# Point mutations in a nanobody modelled against nucleoid-associated protein EVA72_01815

Target, EVA72_01815 (possibly one domain of the protein): MASIGKLMKQAAKMQQQMQEAQAQLADKVVEASSGGGAVKVSATCDGAVKSIKIDPDAVDADDISMLEDMVLGAVNQALEKGRETQASEMGKLTGGAGGMGLPGF

Starting nanobody (VHH): QVQLQESGGGLVQAGGSLRLSCAASRSDFSIGLANWYRQPPGMQRELVATIFSRGKTKYADSVKGRFTISRDRARNTVYLQMNSLKPEDTGVYYCNAFLKSGLTGRTYEYWGQGTQVTVSS

Predicted starting complex, target first:
Amino acid sequence: MASIGKLMKQAAKMQQQMQEAQAQLADKVVEASSGGGAVKVSATCDGAVKSIKIDPDAVDADDISMLEDMVLGAVNQALEKGRETQASEMGKLTGGAGGMGLPGF
Amino acid sequence: QVQLQESGGGLVQAGGSLRLSCAASRSDFSIGLANWYRQPPGMQRELVATIFSRGKTKYADSVKGRFTISRDRARNTVYLQMNSLKPEDTGVYYCNAFLKSGLTGRTYEYWGQGTQVTVSS
């Protein structure tokens, strides 16, 4: 009975920590660029594109395809960084839990 | 298909000069926005210089006043003139450019293979 109560308290703590980490990922912002900084994109680590900033010097009305490729590349890179950050942050929680005899979670 | 071909790397003493070239392998592609990056030994790739389609240039602070990026549209080539070289400039230099196809009119990003620059003290 007492060991069951300890297990439930430990499980509730871990669930709370994971919920807080997931919520914090929505507020965590990453940035990527393309064209040597000509296009900069920010995104949240839960996959929302937050901003796109374009250097006016990169705009050539005779070649919009270049701008499209730069934007696409920067967006995809920002979203990938967000996924990598998400994986890293969740790995820290499993590493902490692994220190209590649960390796790799 | 089309490739970027870098040349002009090598070994040079500190204070010396090198000129890197980056050419599109096909004449039916044209170079627009182009960059030079470098990767020092054991470090991440870093931007060195940019030339925009309309000719404006930008430089990393560490190379301002020493390096000049330029483009020769007739030769379909981008250059990096590197003067007053320092040992810290040692690394693999990569050309990166947006190439417009003369056939389709579409523009895509390409990378060169890299050329080694070694600056001895």

The site on the target combines a Ser34–Gly35–Gly36 turn, an acidic stretch from Asp55 to Asp63, and a helical face bearing Ser65, Met66, Asp69 and Met70. Numbering runs sequentially along each chain, without an antibody scheme.

All structures and outcomes here come from computation, with no affinity measured. Each variant carries one nanobody mutation and is compared with its parent, the best design so far.

## 1. p.Thr50Ser

The p.Thr50Ser mutation in CDR2 is predicted to weaken binding. Thr50 only grazes target Gly35 and Gly36, and serine, one methyl group smaller, makes no lasting contact. So marginal a contact does not readily explain the loss. Threonine stays.

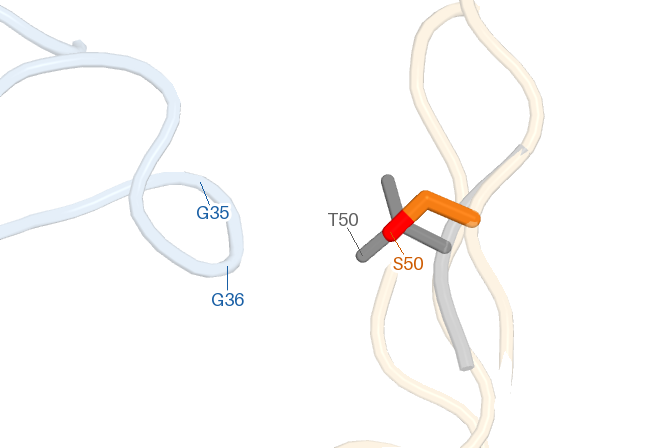
The p.Thr50Ser mutation near target Gly35 and Gly36, with the old side chain gray, the new one orange and target residues blue. Only one of the repeated predictions is pictured each time, with dashes for its possible hydrogen bonds; only those that persist from model to model count as bonds in the text.

## 2. p.Arg106Gln

In CDR3, p.Arg106Gln is predicted to be tolerated. Arginine and glutamine both hydrogen-bond to target Ser65, so a neutral polar group apparently suffices in this parent. With no gain, Arg106 remains.

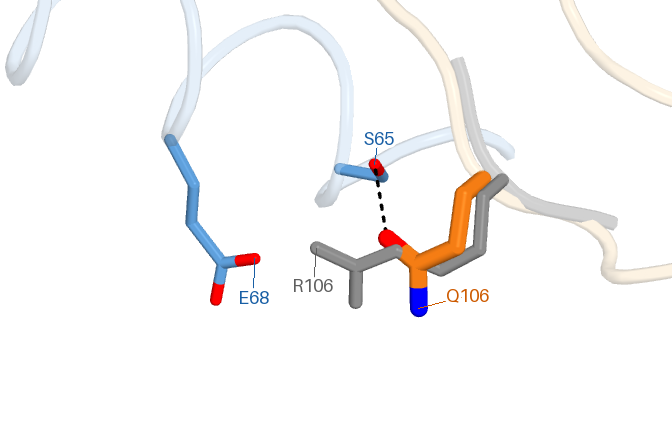
The p.Arg106Gln mutation with target Ser65 and Glu68.

## 3. p.Thr107Tyr

With p.Thr107Tyr in CDR3, the modelled interaction gets stronger. Threonine hydrogen-bonds to target Asp63 and lies against Ser65 and Met66. Tyrosine keeps these contacts, extends its packing to target Asp63 and Asp69, and shifts a backbone hydrogen bond from Ser65 to Asp69. The ring probably covers more of the helix while still offering a hydroxyl to the carboxylate. This variant becomes the parent.

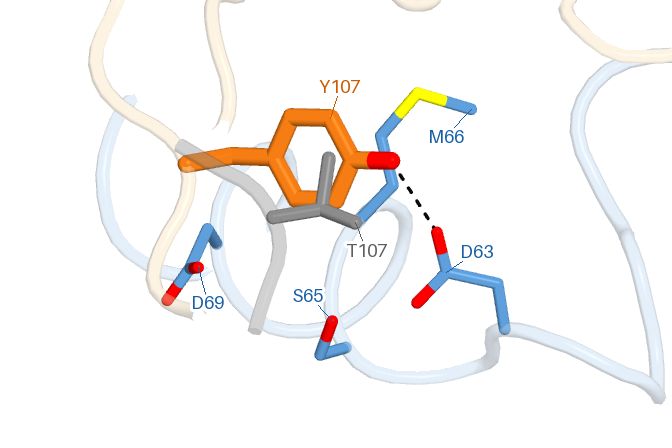
The p.Thr107Tyr mutation with target Asp63, Ser65, Met66 and Asp69.

## 4. p.Asn35Arg

The p.Asn35Arg variant, altered in CDR1, scores far below the parent. Asparagine only skims target Gly35 and Gly36, whereas arginine hydrogen-bonds to the backbone of target Gly35 and Ala58. Although CDR2 gains contacts, nanobody Leu33 loses target Gly35 and Met70, and framework Leu47 loses target Gly36. The long side chain may push the nanobody off the turn, and it is not kept.

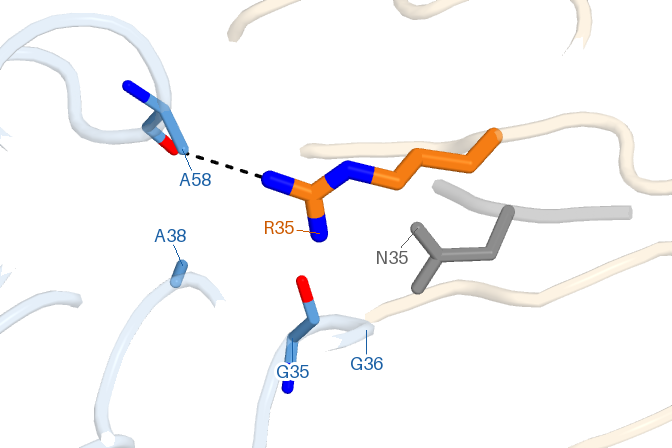
The p.Asn35Arg mutation with target Gly35, Gly36, Ala38 and Ala58.

## 5. p.Phe98Gly

The CDR3 mutation p.Phe98Gly is predicted to be damaging. Phe98 rests against target Ser34 and Met70, while glycine holds no contact, and nanobody Leu33 loses both target methionines. Removing the side chain probably leaves a gap that new contacts elsewhere in CDR3 cannot offset. The parent stands.

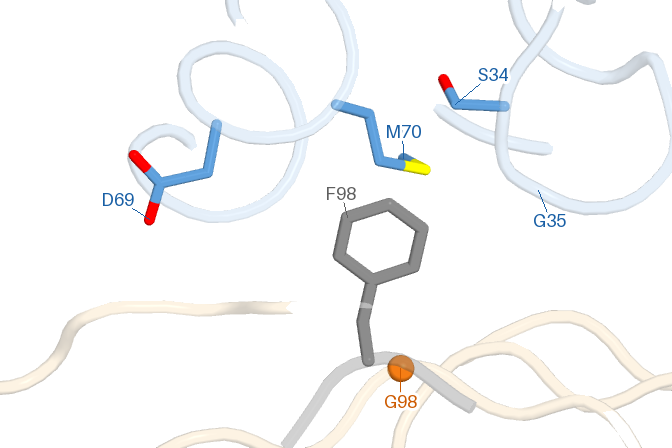
The p.Phe98Gly mutation with target Ser34, Gly35, Asp69 and Met70.

## 6. p.Phe52Pro

Predicted binding is weaker with p.Phe52Pro in CDR2. The phenyl ring covers target Asp55, Asp57 and Ala58, but proline hardly reaches Asp57. Nanobody Lys56 also loses its salt bridge to target Asp57, suggesting that proline both removes surface and disturbs the loop. Phe52 is retained.

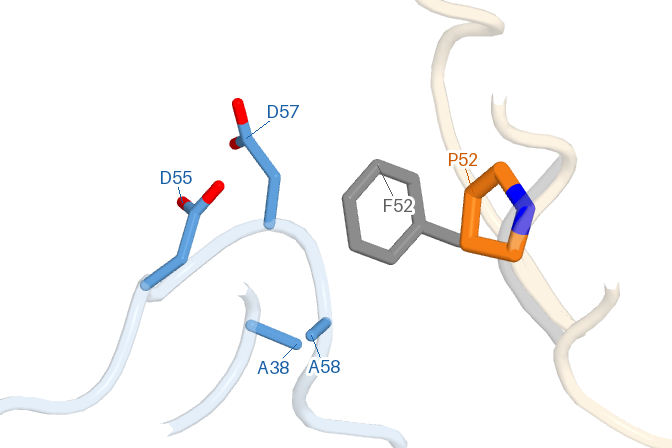
The p.Phe52Pro mutation with target Ala38, Asp55, Asp57 and Ala58.

## 7. p.Phe98Gln

The p.Phe98Gln variant scores level with the parent and is not adopted. Glutamine keeps the ring's contact with target Met70 and trades Ser34 for Met66. A side chain long enough to reach the methionines seems adequate, even without aromatic character.

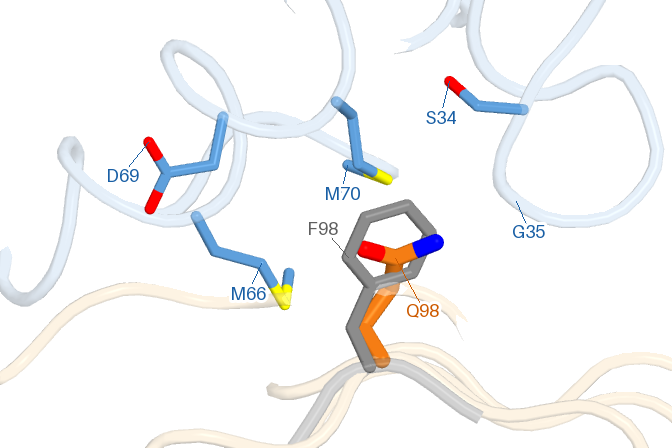
The p.Phe98Gln mutation with target Ser34, Gly35, Met66, Asp69 and Met70.

## 8. p.Ser30Arg

In CDR1, p.Ser30Arg leaves predicted binding essentially unchanged. Neither residue makes a persistent target contact, so the added positive charge appears to find no partner despite the acidic site. Serine stays.

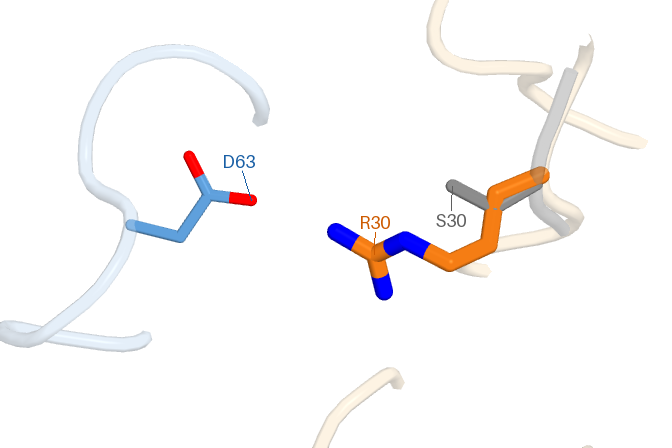
The p.Ser30Arg mutation with target Asp63.

## 9. p.Phe52Tyr

The p.Phe52Tyr mutation is predicted to be tolerated. Tyrosine preserves the packing against target Asp55, Asp57 and Ala58 and adds a hydrogen bond to Asp55. That bond brings no evident gain, perhaps because it merely replaces one to water. The parent is unchanged.

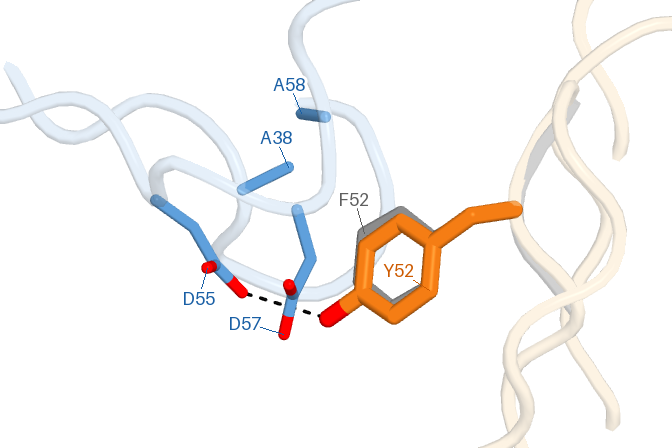
The p.Phe52Tyr mutation with target Ala38, Asp55, Asp57 and Ala58.

## 10. p.Tyr107Val

The modelled interaction gets weaker with p.Tyr107Val. Valine still touches target Ser65, Met66 and Asp69, but gives up all contact with Asp63 and the backbone hydrogen bond to Asp69. It probably lacks both the reach and the polar tip needed here, so Tyr107 remains.

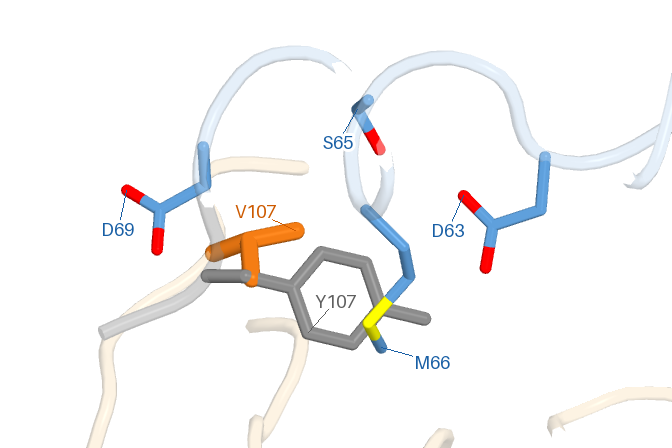
The p.Tyr107Val mutation with target Asp63, Ser65, Met66 and Asp69.

## 11. p.Glu109Thr

The CDR3 mutation p.Glu109Thr is predicted to be neutral. In this parent, glutamate only brushes target Ser34 and Gly35, and threonine has no regular contact. The position looks peripheral, and the mutation is not carried forward.

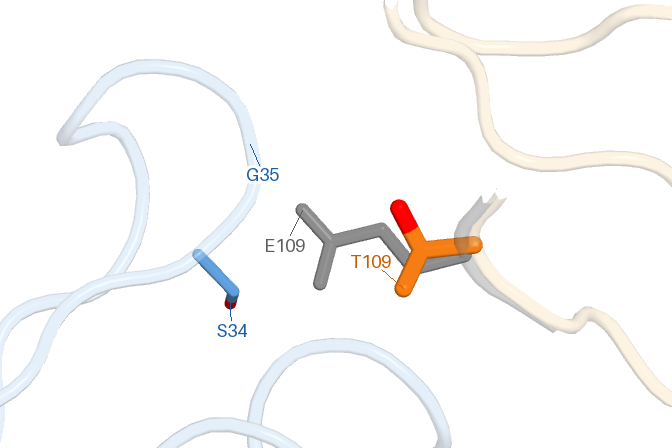
The p.Glu109Thr mutation with target Ser34 and Gly35.

## 12. p.Tyr107Asp

The p.Tyr107Asp variant scores below the parent. Aspartate retains contact with target Met66 and Asp69 but loses the hydrogen bond to Asp63. It also places a negative charge near target Asp63 and Asp69, where repulsion is likely. Tyrosine is kept.

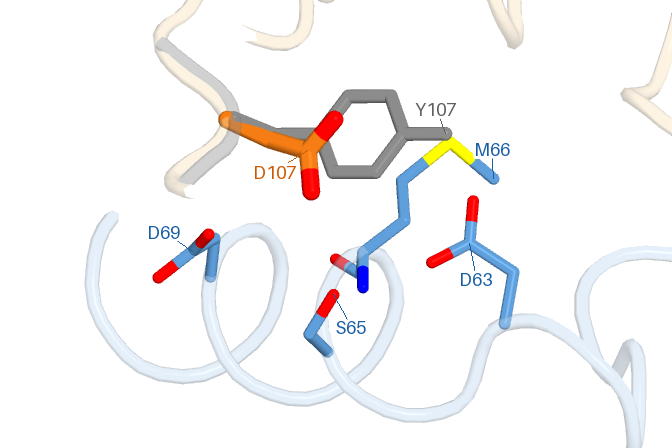
The p.Tyr107Asp mutation with target Asp63, Ser65, Met66 and Asp69.

## 13. p.Phe98Tyr

Predicted binding holds steady with p.Phe98Tyr. Like glutamine, tyrosine lies against target Met66 and Met70 in place of Ser34 and Met70, and its hydroxyl forms no hydrogen bond to the target. Filling the space again seems sufficient. Phe98 stays.

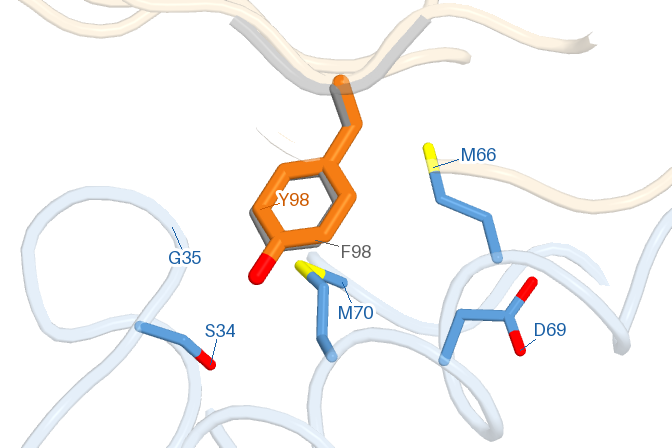
The p.Phe98Tyr mutation with target Ser34, Gly35, Met66, Asp69 and Met70.

## 14. p.Arg106Leu

The p.Arg106Leu mutation is predicted to weaken binding greatly. In the current parent, Arg106 forms a salt bridge with target Asp69. Leucine makes no stable contact, and nanobody Tyr107 loses its backbone hydrogen bond to the same aspartate. Since glutamine is tolerated in the starting design, the cause may be lost polar bonding rather than charge alone. Arginine remains.

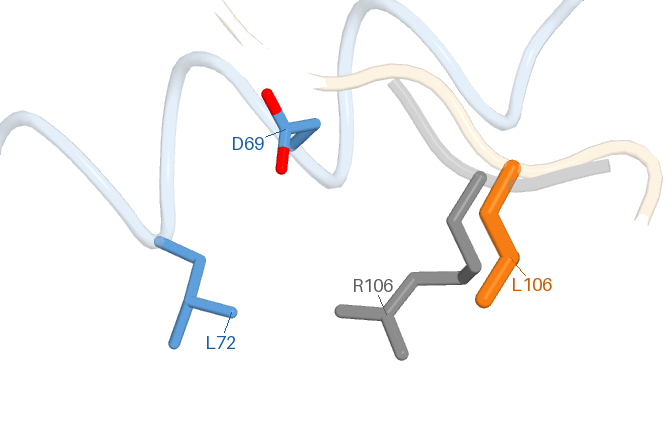
The p.Arg106Leu mutation with target Asp69 and Leu72.

## 15. p.Arg106Met

With p.Arg106Met, the modelled interaction gets much weaker. The salt bridge to target Asp69 disappears, methionine only grazes target Ser65, and nanobody Tyr107 no longer packs against that serine. Length and flexibility apparently cannot replace a polar end group. The variant is dropped.

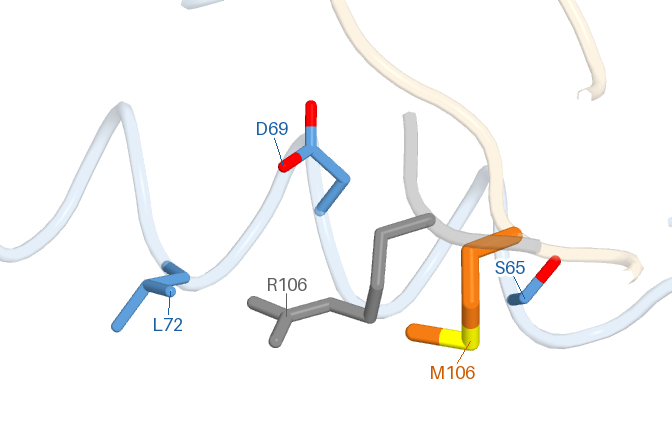
The p.Arg106Met mutation with target Ser65, Asp69 and Leu72.

## 16. p.Ser53Asn

In CDR2, p.Ser53Asn is predicted to be advantageous. Serine simply rests against target Met66, whereas asparagine keeps that contact and hydrogen-bonds to target Asp60 and Asp63. Nanobody Phe98 also regains target Met66. The longer amide probably brings a donor within reach of both acidic residues. This variant becomes the parent.

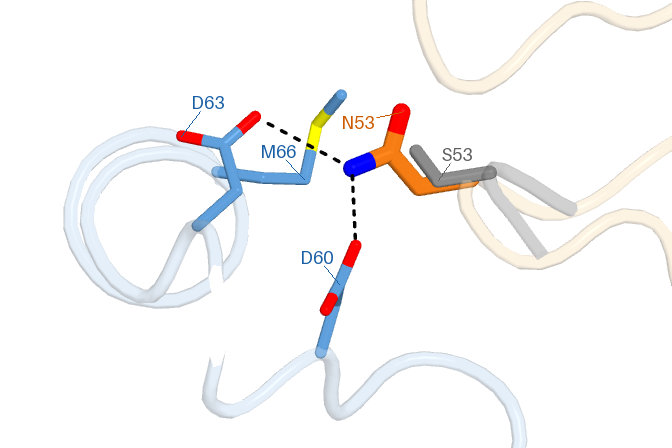
The p.Ser53Asn mutation with target Asp60, Asp63 and Met66.

## 17. p.Tyr107Arg

Predicted binding is much weaker with p.Tyr107Arg. Arginine forms a salt bridge with target Asp69 and a hydrogen bond to Ser65, but abandons Asp63. Nanobody Arg54 gains contacts, while Leu47, Phe52 and Asn53 each lose one. Complementary charge seems unable to replace the ring's fit and may shift the whole interface. Tyr107 stays.

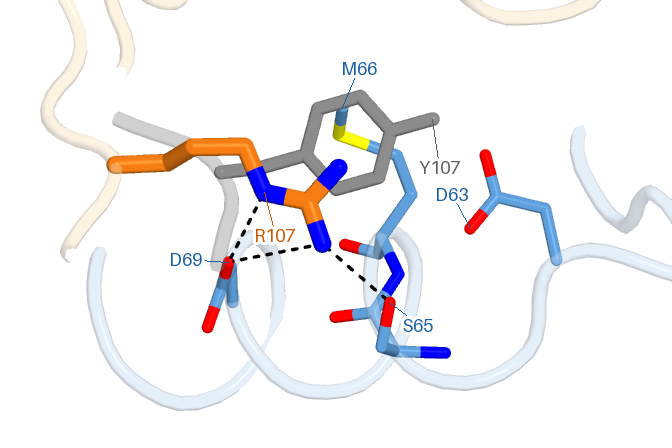
The p.Tyr107Arg mutation with target Asp63, Ser65, Met66 and Asp69.

## 18. p.Leu33Val

The CDR1 variant p.Leu33Val scores about the same as the parent. Leucine touches target Gly35, Met66 and Met70, while the shorter valine reaches only Met66. The other two contacts appear dispensable, but with no gain leucine is retained.

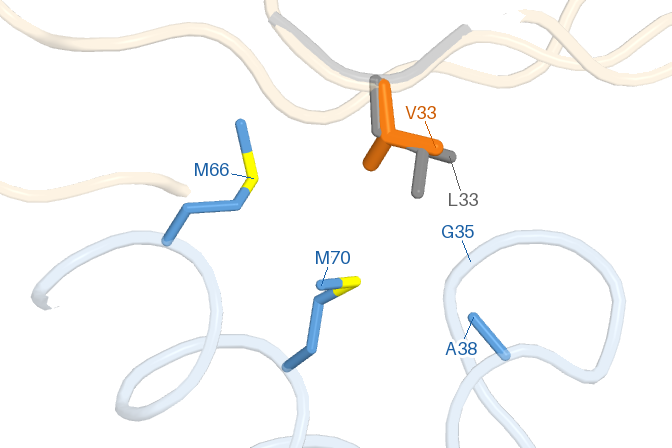
The p.Leu33Val mutation with target Gly35, Ala38, Met66 and Met70.

## 19. p.Tyr107Phe

The p.Tyr107Phe mutation is predicted to be damaging. Phenylalanine preserves the ring's packing and the backbone bond to target Asp69, but cannot hydrogen-bond to target Asp63. Nanobody Asn53 loses its bond to that aspartate too. Because only the hydroxyl differs, this group likely supports the polar network around target Asp63. The parent stands.

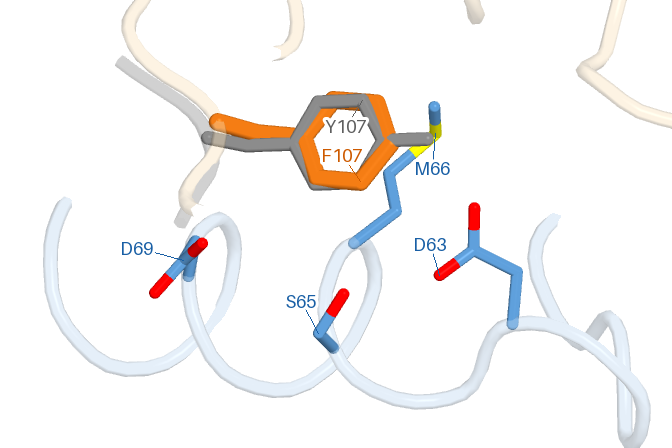
The p.Tyr107Phe mutation with target Asp63, Ser65, Met66 and Asp69.

## The best design and the target's preferences

The best design combines p.Thr107Tyr and p.Ser53Asn. It scores far above the starting nanobody, although its modelled interface carries only moderate confidence.

Final nanobody: QVQLQESGGGLVQAGGSLRLSCAASRSDFSIGLANWYRQPPGMQRELVATIFNRGKTKYADSVKGRFTISRDRARNTVYLQMNSLKPEDTGVYYCNAFLKSGLTGRYYEYWGQGTQVTVSS

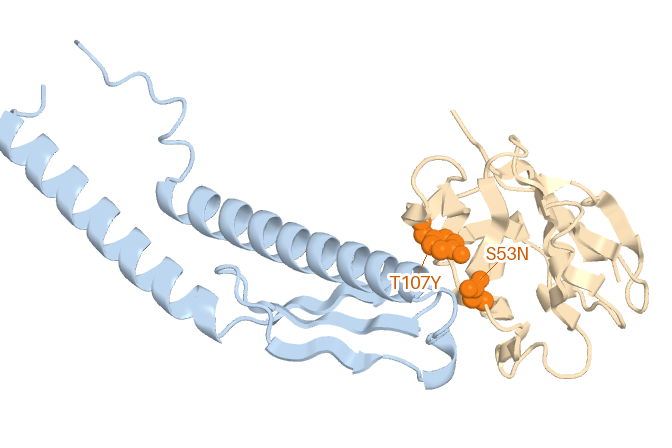
The final complex, with the target pale blue, the nanobody pale orange and the side chains that differ from the start as orange spheres.

The predictions favor a binder that covers the target's helix while donating hydrogen bonds to its aspartates. Tyrosine at nanobody position 107 does both, and asparagine at 53 links target Asp60 and Asp63. Position 106 favors a long polar residue, with arginine pairing with target Asp69.

Nanobody position 52 suits an aromatic ring over target Asp55, Asp57 and Ala58. Position 98 needs enough bulk to reach target Met70, and leucine or valine at 33 serves against target Met66. Nanobody Arg54, Lys56, Lys58 and Lys100 form further modelled salt bridges, although no variant tests them.

The predictions disfavor leucine or methionine at nanobody position 106, proline at 52, glycine at 98, serine at 50 and every tested replacement of Tyr107. Positive charge is no general remedy for this acidic site: arginine adds nothing at position 30 and is predicted to be very damaging at 35 and 107.